Designing a minibinder against NrdH-redoxin

The surface that the binder covers on NrdH-redoxin, from Bacillales, consists mainly of a helix and the loops beside it. It mixes glutamates with nonpolar side chains, and one of the loops presents a glutamine. Our binder has 84 residues and meets this surface with its first two helices and the loop between them. Every structure and every effect on binding here comes from computation, not experiment.

Target sequence: MKPSVKIYTISTCSDCHQAKRYFKEHQIDFIEYNCEDNPEYAEEVLRLTGMQTVPTIVIDDQVFVGFADNFKEITALLG

Starting binder: NKLKREIKKAVKHALAFVESVEKHPRSPKFSLDFARVHFRLKKKRHKRLIKLAKKQGISTKKLKKTLKMLKKAFKKAKKVKKAQ

Predicted complex (target, then binder):
Amino acid sequence: MKPSVKIYTISTCSDCHQAKRYFKEHQIDFIEYNCEDNPEYAEEVLRLTGMQTVPTIVIDDQVFVGFADNFKEITALLG
Amino acid sequence: NKLKREIKKAVKHALAFVESVEKHPRSPKFSLDFARVHFRLKKKRHKRLIKLAKKQGISTKKLKKTLKMLKKAFKKAKKVKKAQ
Repeated sequence: MKPSVKIYTISTCSDCHQAKRYFKEHQIDFIEYNCEDNPEYAEEVLRLTGMQTVPTIVIDDQVFVGFADNFKEITALLG
Repeated sequence: NKLKREIKKAVKHALAFVESVEKHPRSPKFSLDFARVHFRLKKKRHKRLIKLAKKQGISTKKLKKTLKMLKKAFKKAKKVKKAQ
């Protein structure tokens, strides 16, 4: 069963774009929550991380703050 | 009352925003761009709720207080990040 991948973003976030590019290039299905669209998405980032931070990436039950900083672990989980 | 619940939620979320920007403003993982987006959304919601609360005769005291806190906290966060 494939892992659930969710990413919280804003449009100007370069690390967010790098994450989405990786997911697309590796045919990883994901759900994007653009925080510019709905304040509840931004509230969820705070609930998950306690910080004003994007991208926030959730893989199943694991929360990652940033893509580049967590590249090794994220790619190991996704494969 | 749905409006009263929305007001309580907006006030709670405003306090959480203030706490988050005060706790780790120097962290390299703190995104000023994200904080700006989040602040603008919260300010917009607060202003909308203040207008609605006035129409229904509901107190705006907590909304106005926390709107002021939101503005102050974001202004401080901007200064901290520019100094880095």

The target helix carries E40, A42, E43, V45 and L46, and the following loop carries M51, Q52, T53 and V54. All edits are made in the binder. Each trial is built on and compared with the best design so far, the current lead, which at first is the starting binder.

Trial 1. Binder K9, in the first helix, forms a salt bridge with target E40. Does K to E at position 9 improve complementarity at the interface? Result: No, predicted binding is about unchanged, and the edit is not kept. E9 now sits near the like charge of target E40. Trading attraction for repulsion costs so little that the bridge probably contributes little.

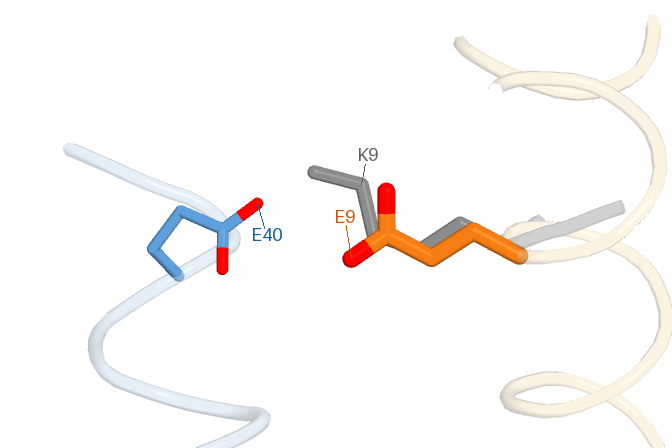
K to E at position 9 beside target E40, with the old side chain in gray, the new one in orange and the target's residues in blue. In every panel, a dashed line is a polar contact in that particular model; a bond that most other predictions lack is treated as absent in the text.

Trial 2. Binder H38, in the second helix, rests against target A42, E43 and L46 and hydrogen bonds to E43 and Q52. Plainly put, does H to L at position 38 help or harm binding? Result: It harms predicted binding greatly, and H38 stays. Leucine still touches target A42 and L46, but the hydrogen bonds vanish, and binder F34 loses contact with target T53. Nonpolar bulk alone seems a poor substitute for a ring that can also satisfy polar neighbors.

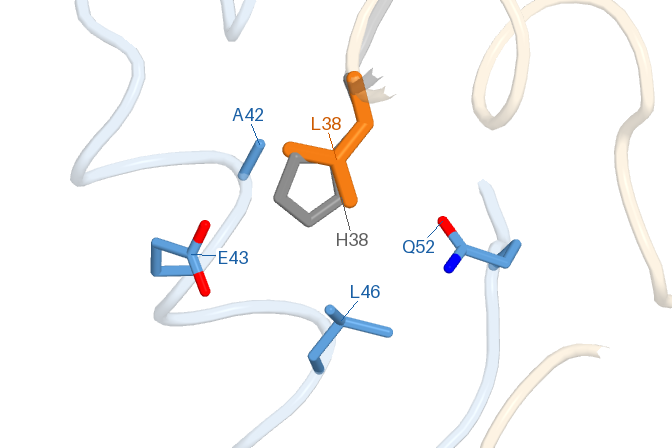
H to L at position 38, with target A42, E43, L46 and Q52.

Trial 3. Binder H13, in the first helix, lies against target E43, which is also a partner of binder H38. Where do H to A at position 13 and H to R at position 38 together belong: stronger binder, weaker binder or no change? Result: A much weaker binder, by prediction, and neither edit is kept. The variant cannot be placed reliably on the target, so there are no new contacts to read. Arginine may be too long for this site despite the nearby acid, but its effect cannot be separated from alanine's.

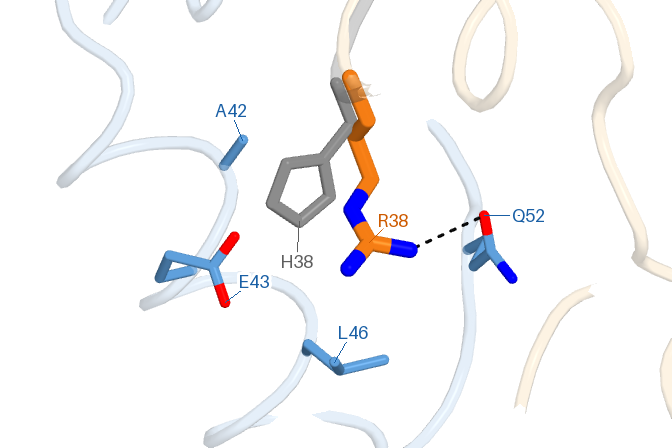
H to R at position 38, with target A42, E43, L46 and Q52.

Trial 4. Binder A35, in the second helix, sits against target Q52. Would you expect A to N at position 35 to loosen the binder's hold? Result: Yes, the predicted hold is far looser, and A35 stays. No dependable bound arrangement emerges. Several binder side chains gather around target Q52, so there is probably room for a methyl group here but not for a larger, polar amide.

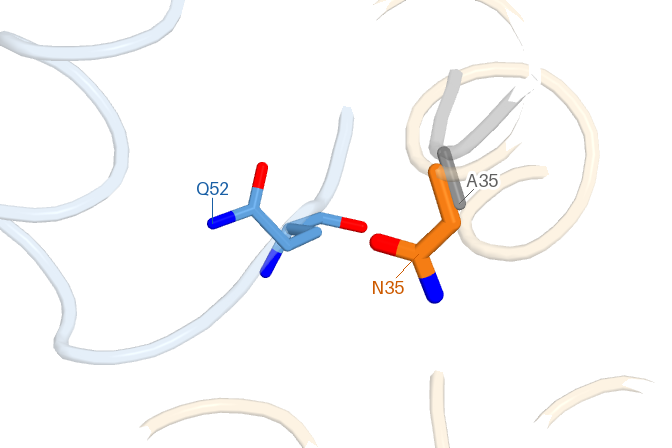
A to N at position 35, with target Q52.

Trial 5. Farther along the second helix, binder L41 touches target P39. Would L to H at position 41 help or hurt the interaction? Result: It helps predicted binding, and the variant becomes the current lead. H41 keeps the contact with target P39, reaches E36 and hydrogen bonds to the backbone of C35. Binder H38 also settles against target Q52. The likely advantage is that histidine can cover the proline while offering a polar bond that leucine cannot make.

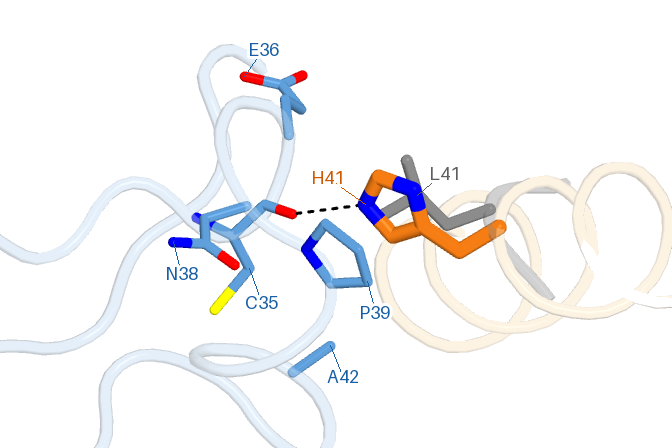
L to H at position 41, with target C35, E36, N38, P39 and A42.

Trial 6. Binder F17, in the first helix, leans on target Q52, while binder H41 engages target C35, E36 and P39. Is a variant with F to Y at position 17 and H to I at position 41 going to bind worse? Result: Yes, it is predicted to bind worse and is set aside. Y17 still meets target Q52, but I41 touches only target P39. Binder D33 loses a hydrogen bond to target T12, while binder K29 gains one to the backbone of target V65. Losing the histidine's bond is a plausible cause, though the tyrosine may share the blame.

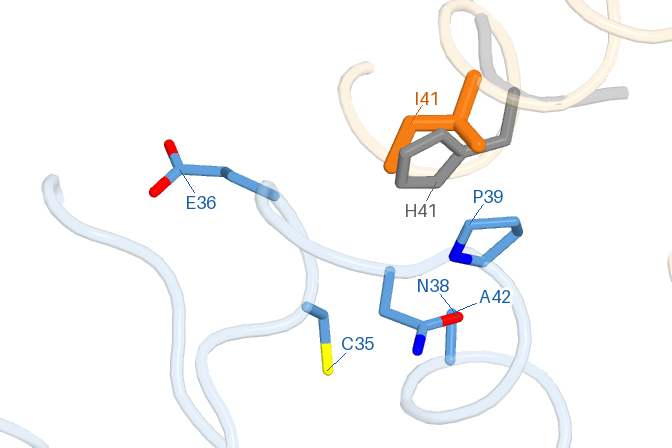
H to I at position 41, with target C35, E36, N38, P39 and A42.

Trial 7. Binder S20, in the first helix, hydrogen bonds to target Q52. Binder F34, in the second, nestles among target I10, C35, A42, V45, Q52, T53 and V54. Do S to D at position 20 and F to G at position 34 improve complementarity? Result: No, predicted binding worsens sharply, and both are dropped. The binder's placement becomes uncertain. Glycine presumably empties a largely nonpolar pocket and weakens the helix, although the new charge at position 20 could also hurt.

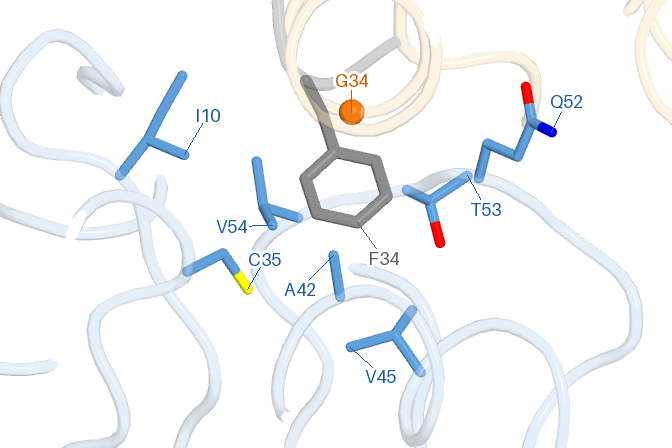
F to G at position 34, with target I10, C35, A42, V45, Q52, T53 and V54.

Trial 8. Binder K9 pairs with target E40, and binder D33, early in the second helix, hydrogen bonds to target T12. Do K to Y at position 9 and D to M at position 33 help or harm binding? Result: They harm modelled binding greatly, and the current lead stands. Y9 finds no lasting partner, M33 only grazes target Q52, and binder H38 no longer packs against target E43. Methionine cannot replace aspartate's hydrogen bond. Since position 9 tolerates losing its bridge in trial 1, suspicion falls on position 33, but tyrosine is untested alone.

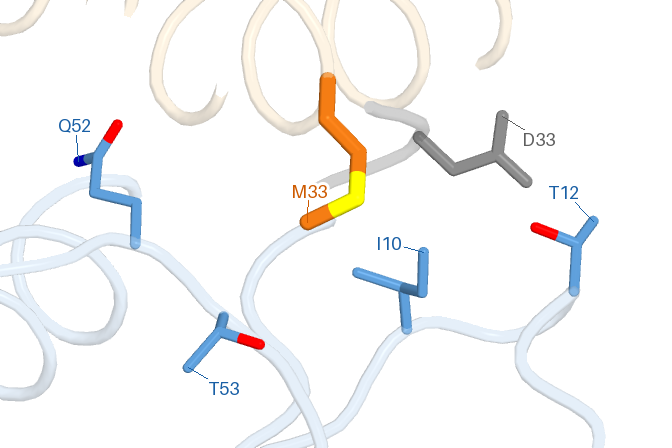
D to M at position 33, with target I10, T12, Q52 and T53.

Trial 9. Binder K12, in the first helix, has no consistent contact with the target. Which bin fits K to E at position 12: stronger binder, weaker binder or no change? Result: No real change is predicted, so K12 stays. E12 also lacks a target partner, which probably explains the indifference. Binder K29 gains a hydrogen bond to the backbone of target V65 and a salt bridge with target D69, without evident benefit.

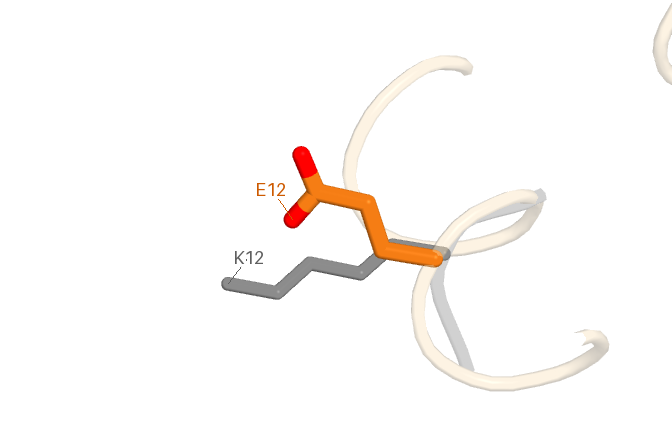
K to E at position 12, with no target residue near enough to draw.

Trial 10. In the binder's loop, K29 touches target V65 and hydrogen bonds through its backbone to target T53. Binder H41 bonds to the backbone of target C35. Would you expect K to L at position 29 and H to Y at position 41 to loosen the hold? Result: Yes, the computed hold loosens greatly, and neither edit is kept. No trustworthy picture of the complex results. Tyrosine may be too large to reproduce histidine's bond, and leucine removes a positive charge near target D69. Either or both could matter.

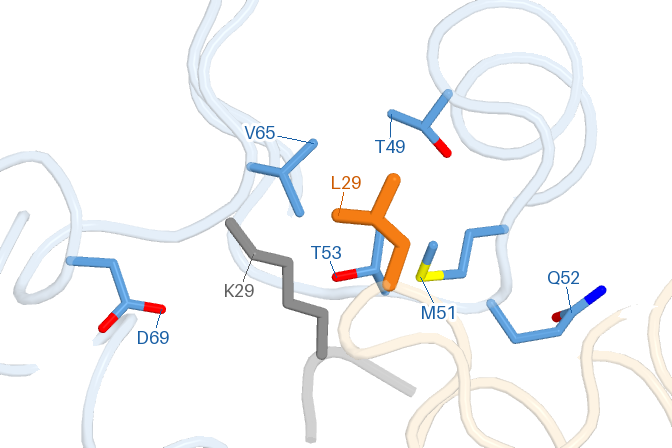
K to L at position 29, overlaid on the current lead's pose, with target T49, M51, Q52, T53, V65 and D69.

Trial 11. Binder F17 touches target Q52, and binder H38 links that glutamine to target A42, E43 and L46. Would F to Y at position 17 and H to N at position 38 help or hurt? Result: Neither, really. Predicted binding is about the same, and the current lead stands. Y17 stays against target Q52, and N38 retains only the hydrogen bond to that residue. Set beside leucine in trial 2, this suggests that a compact polar partner for the glutamine matters more than packing on the target helix, unless tyrosine is masking a loss.

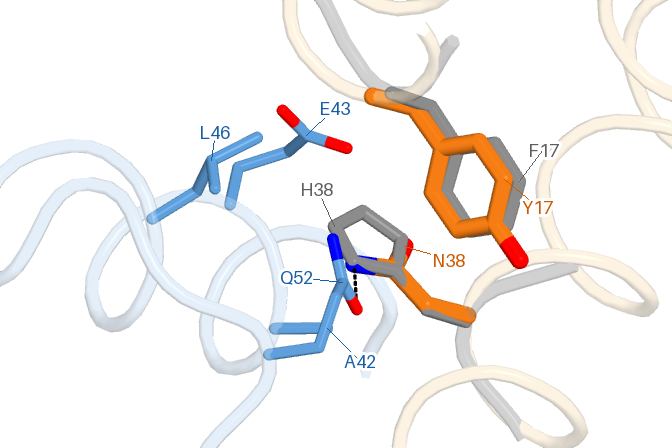
H to N at position 38 and F to Y at position 17, with target A42, E43, L46 and Q52.

Trial 12. Binder H13 rests on target E43, while binder K82, in the third helix, has no regular target partner. Is a variant with H to K at position 13 and K to E at position 82 going to bind worse? Result: No, it is predicted to bind better, and both edits enter the current lead. K13 still lies against target E43, E82 makes no lasting contact, and binder K9 loses its bridge to target E40. Lysine plausibly suits this acidic patch, but the contacts do not explain the gain, and neither edit is isolated.

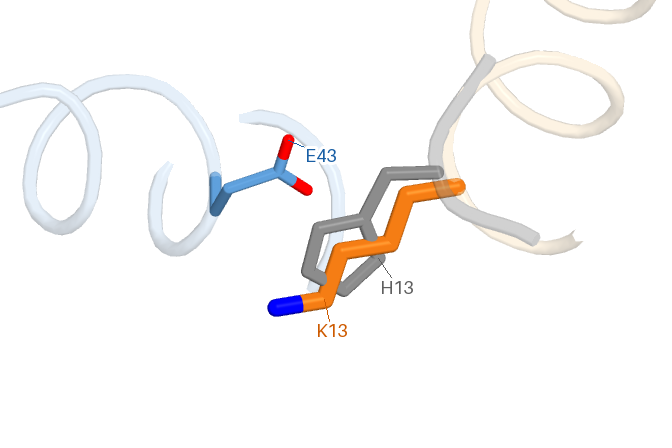
H to K at position 13, with target E43.

Trial 13. Binder K29 meets target T53 and V65, and binder F34 fills the pocket between the target's helix and loops. Do K to N at position 29 and F to V at position 34 improve complementarity? Result: No, predicted binding is far worse, and both are discarded. N29 preserves the loop's contacts, but V34 reaches only target I10, Q52 and V54. Binder V21 also parts from target Q52, and binder H41 loses its bond to target C35. An underfilled pocket is the likelier cause, though the loop edit may contribute.

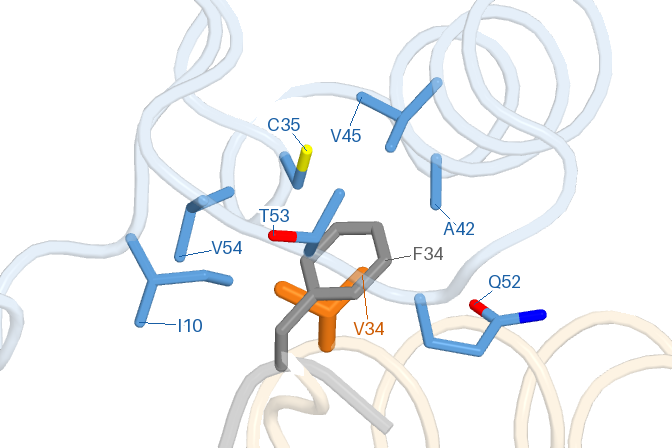
F to V at position 34, with target I10, C35, A42, V45, Q52, T53 and V54.

Trial 14. Binder L70, in the third helix, makes no sustained contact with the target. Does L to A at position 70 help or harm binding? Result: Neither, really, according to the prediction, and L70 stays. Alanine likewise has no target partner, which probably accounts for the tolerance. Binder K13 gains a salt bridge with target E40 and binder S20 touches target L46, with no clear advantage.

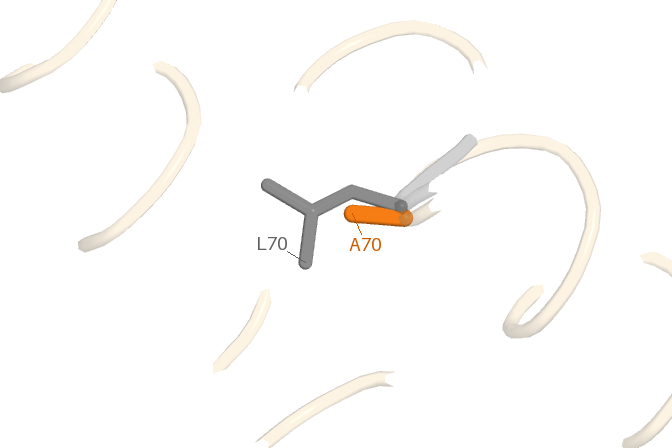
L to A at position 70, with no target residue near enough to draw.

Trial 15. Binder F34 occupies its pocket, and its neighbor A35 abuts target Q52. How would you sort F to N at position 34 with A to S at position 35: stronger binder, weaker binder or no change? Result: A far weaker binder is predicted, and the current lead stands. How this variant would sit on the target is unclear. A small amide probably suits the nonpolar pocket poorly, and serine may crowd the glutamine, but we cannot divide the loss between them.

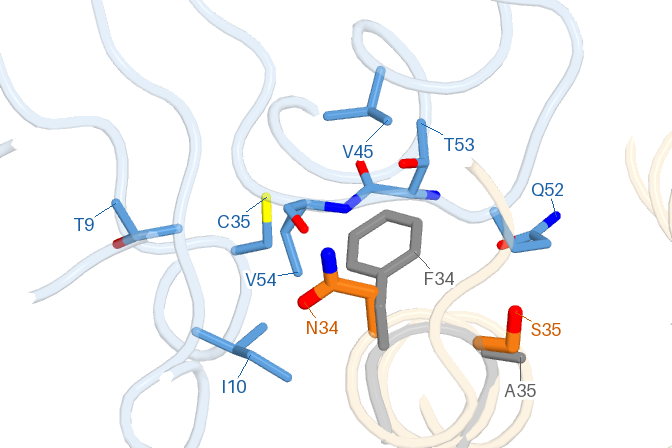
F to N at position 34 and A to S at position 35, overlaid on the current lead's pose, with target T9, I10, C35, V45, Q52, T53 and V54.

Trial 16. Binder S20 and H38 both hydrogen bond to target Q52, and the histidine also meets target A42, E43 and L46. Would you expect S to T at position 20 and H to Y at position 38 to loosen the hold? Result: Yes, the predicted hold is much looser, and neither edit is kept. No convincing bound position is found. Both edits add bulk near the glutamine, so crowding by either is a reasonable guess.

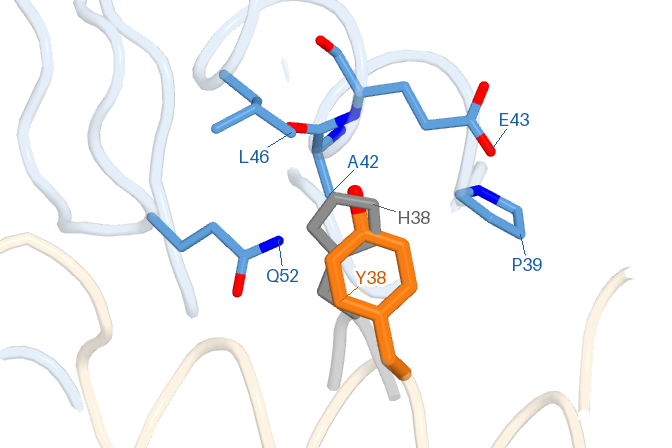
H to Y at position 38, with target P39, A42, E43, L46 and Q52.

Trial 17. In the current lead, neither K9 in the first helix nor P25 in the loop keeps a stable contact with the target. Would K to E at position 9 and P to M at position 25 help or hurt? Result: They help predicted binding, and the variant becomes the current lead. Neither new side chain engages the target steadily, yet binder S20 gains a hydrogen bond to the backbone of target G50, and binder K29 forms a salt bridge with target D69. Replacing proline may let the loop settle differently. That remains a guess, because the neutral outcome for E9 in trial 1 comes from a different background.

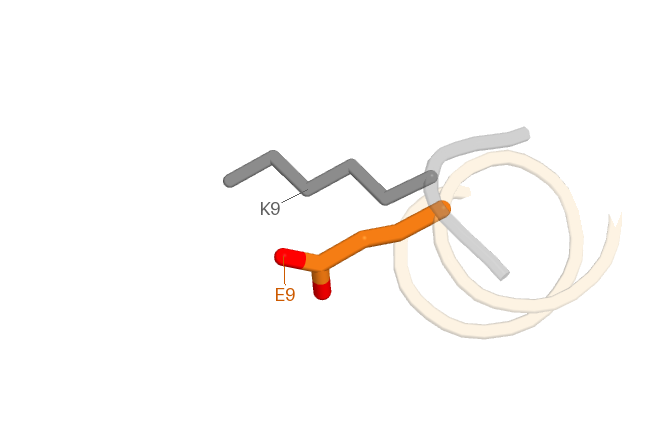
K to E at position 9, with no target residue near enough to draw.

The best design overall is the one from trial 17, which is predicted to bind far better than the start and has a confidently modelled interface. It carries K to E at position 9, H to K at position 13, P to M at position 25, L to H at position 41 and K to E at position 82.

Final binder: NKLKREIKEAVKKALAFVESVEKHMRSPKFSLDFARVHFRHKKKRHKRLIKLAKKQGISTKKLKKTLKMLKKAFKKAKKVKEAQ

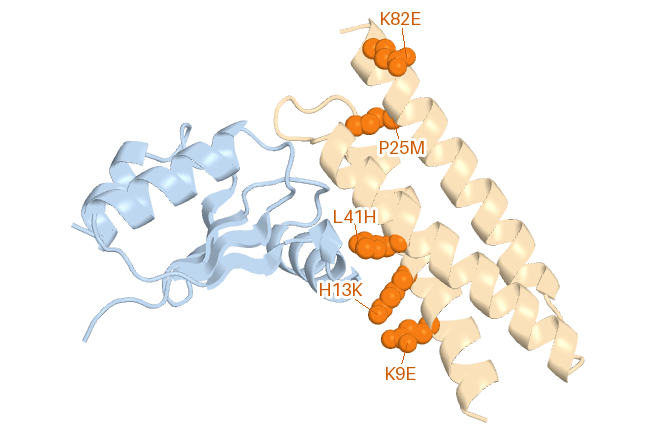
The whole final complex, with the target in pale blue, the binder in pale orange and the side chains that differ from the start as orange spheres.

So what does this target want from a binder? The predictions favor a large nonpolar side chain, here phenylalanine, at binder position 34, filling the pocket lined by target I10, C35, A42, V45 and V54. They also favor a close enclosure of target Q52, supplied by binder F17, S20, V21, F30, the backbone of S31 and a small alanine at position 35. Binder position 38 does best with a compact hydrogen-bonding side chain, histidine or perhaps asparagine.

Around that core, the predictions favor histidine at binder position 41, reaching the backbone of target C35. With less certainty, since the evidence comes from paired edits, they favor binder D33 beside target T12, binder K13 beside target E40 and E43, and binder K29 near target D69. The changes to avoid in the binder are shrinking position 34, enlarging position 35, putting a purely nonpolar or bulky side chain at position 38, and giving up the hydrogen bonds at positions 33 and 41.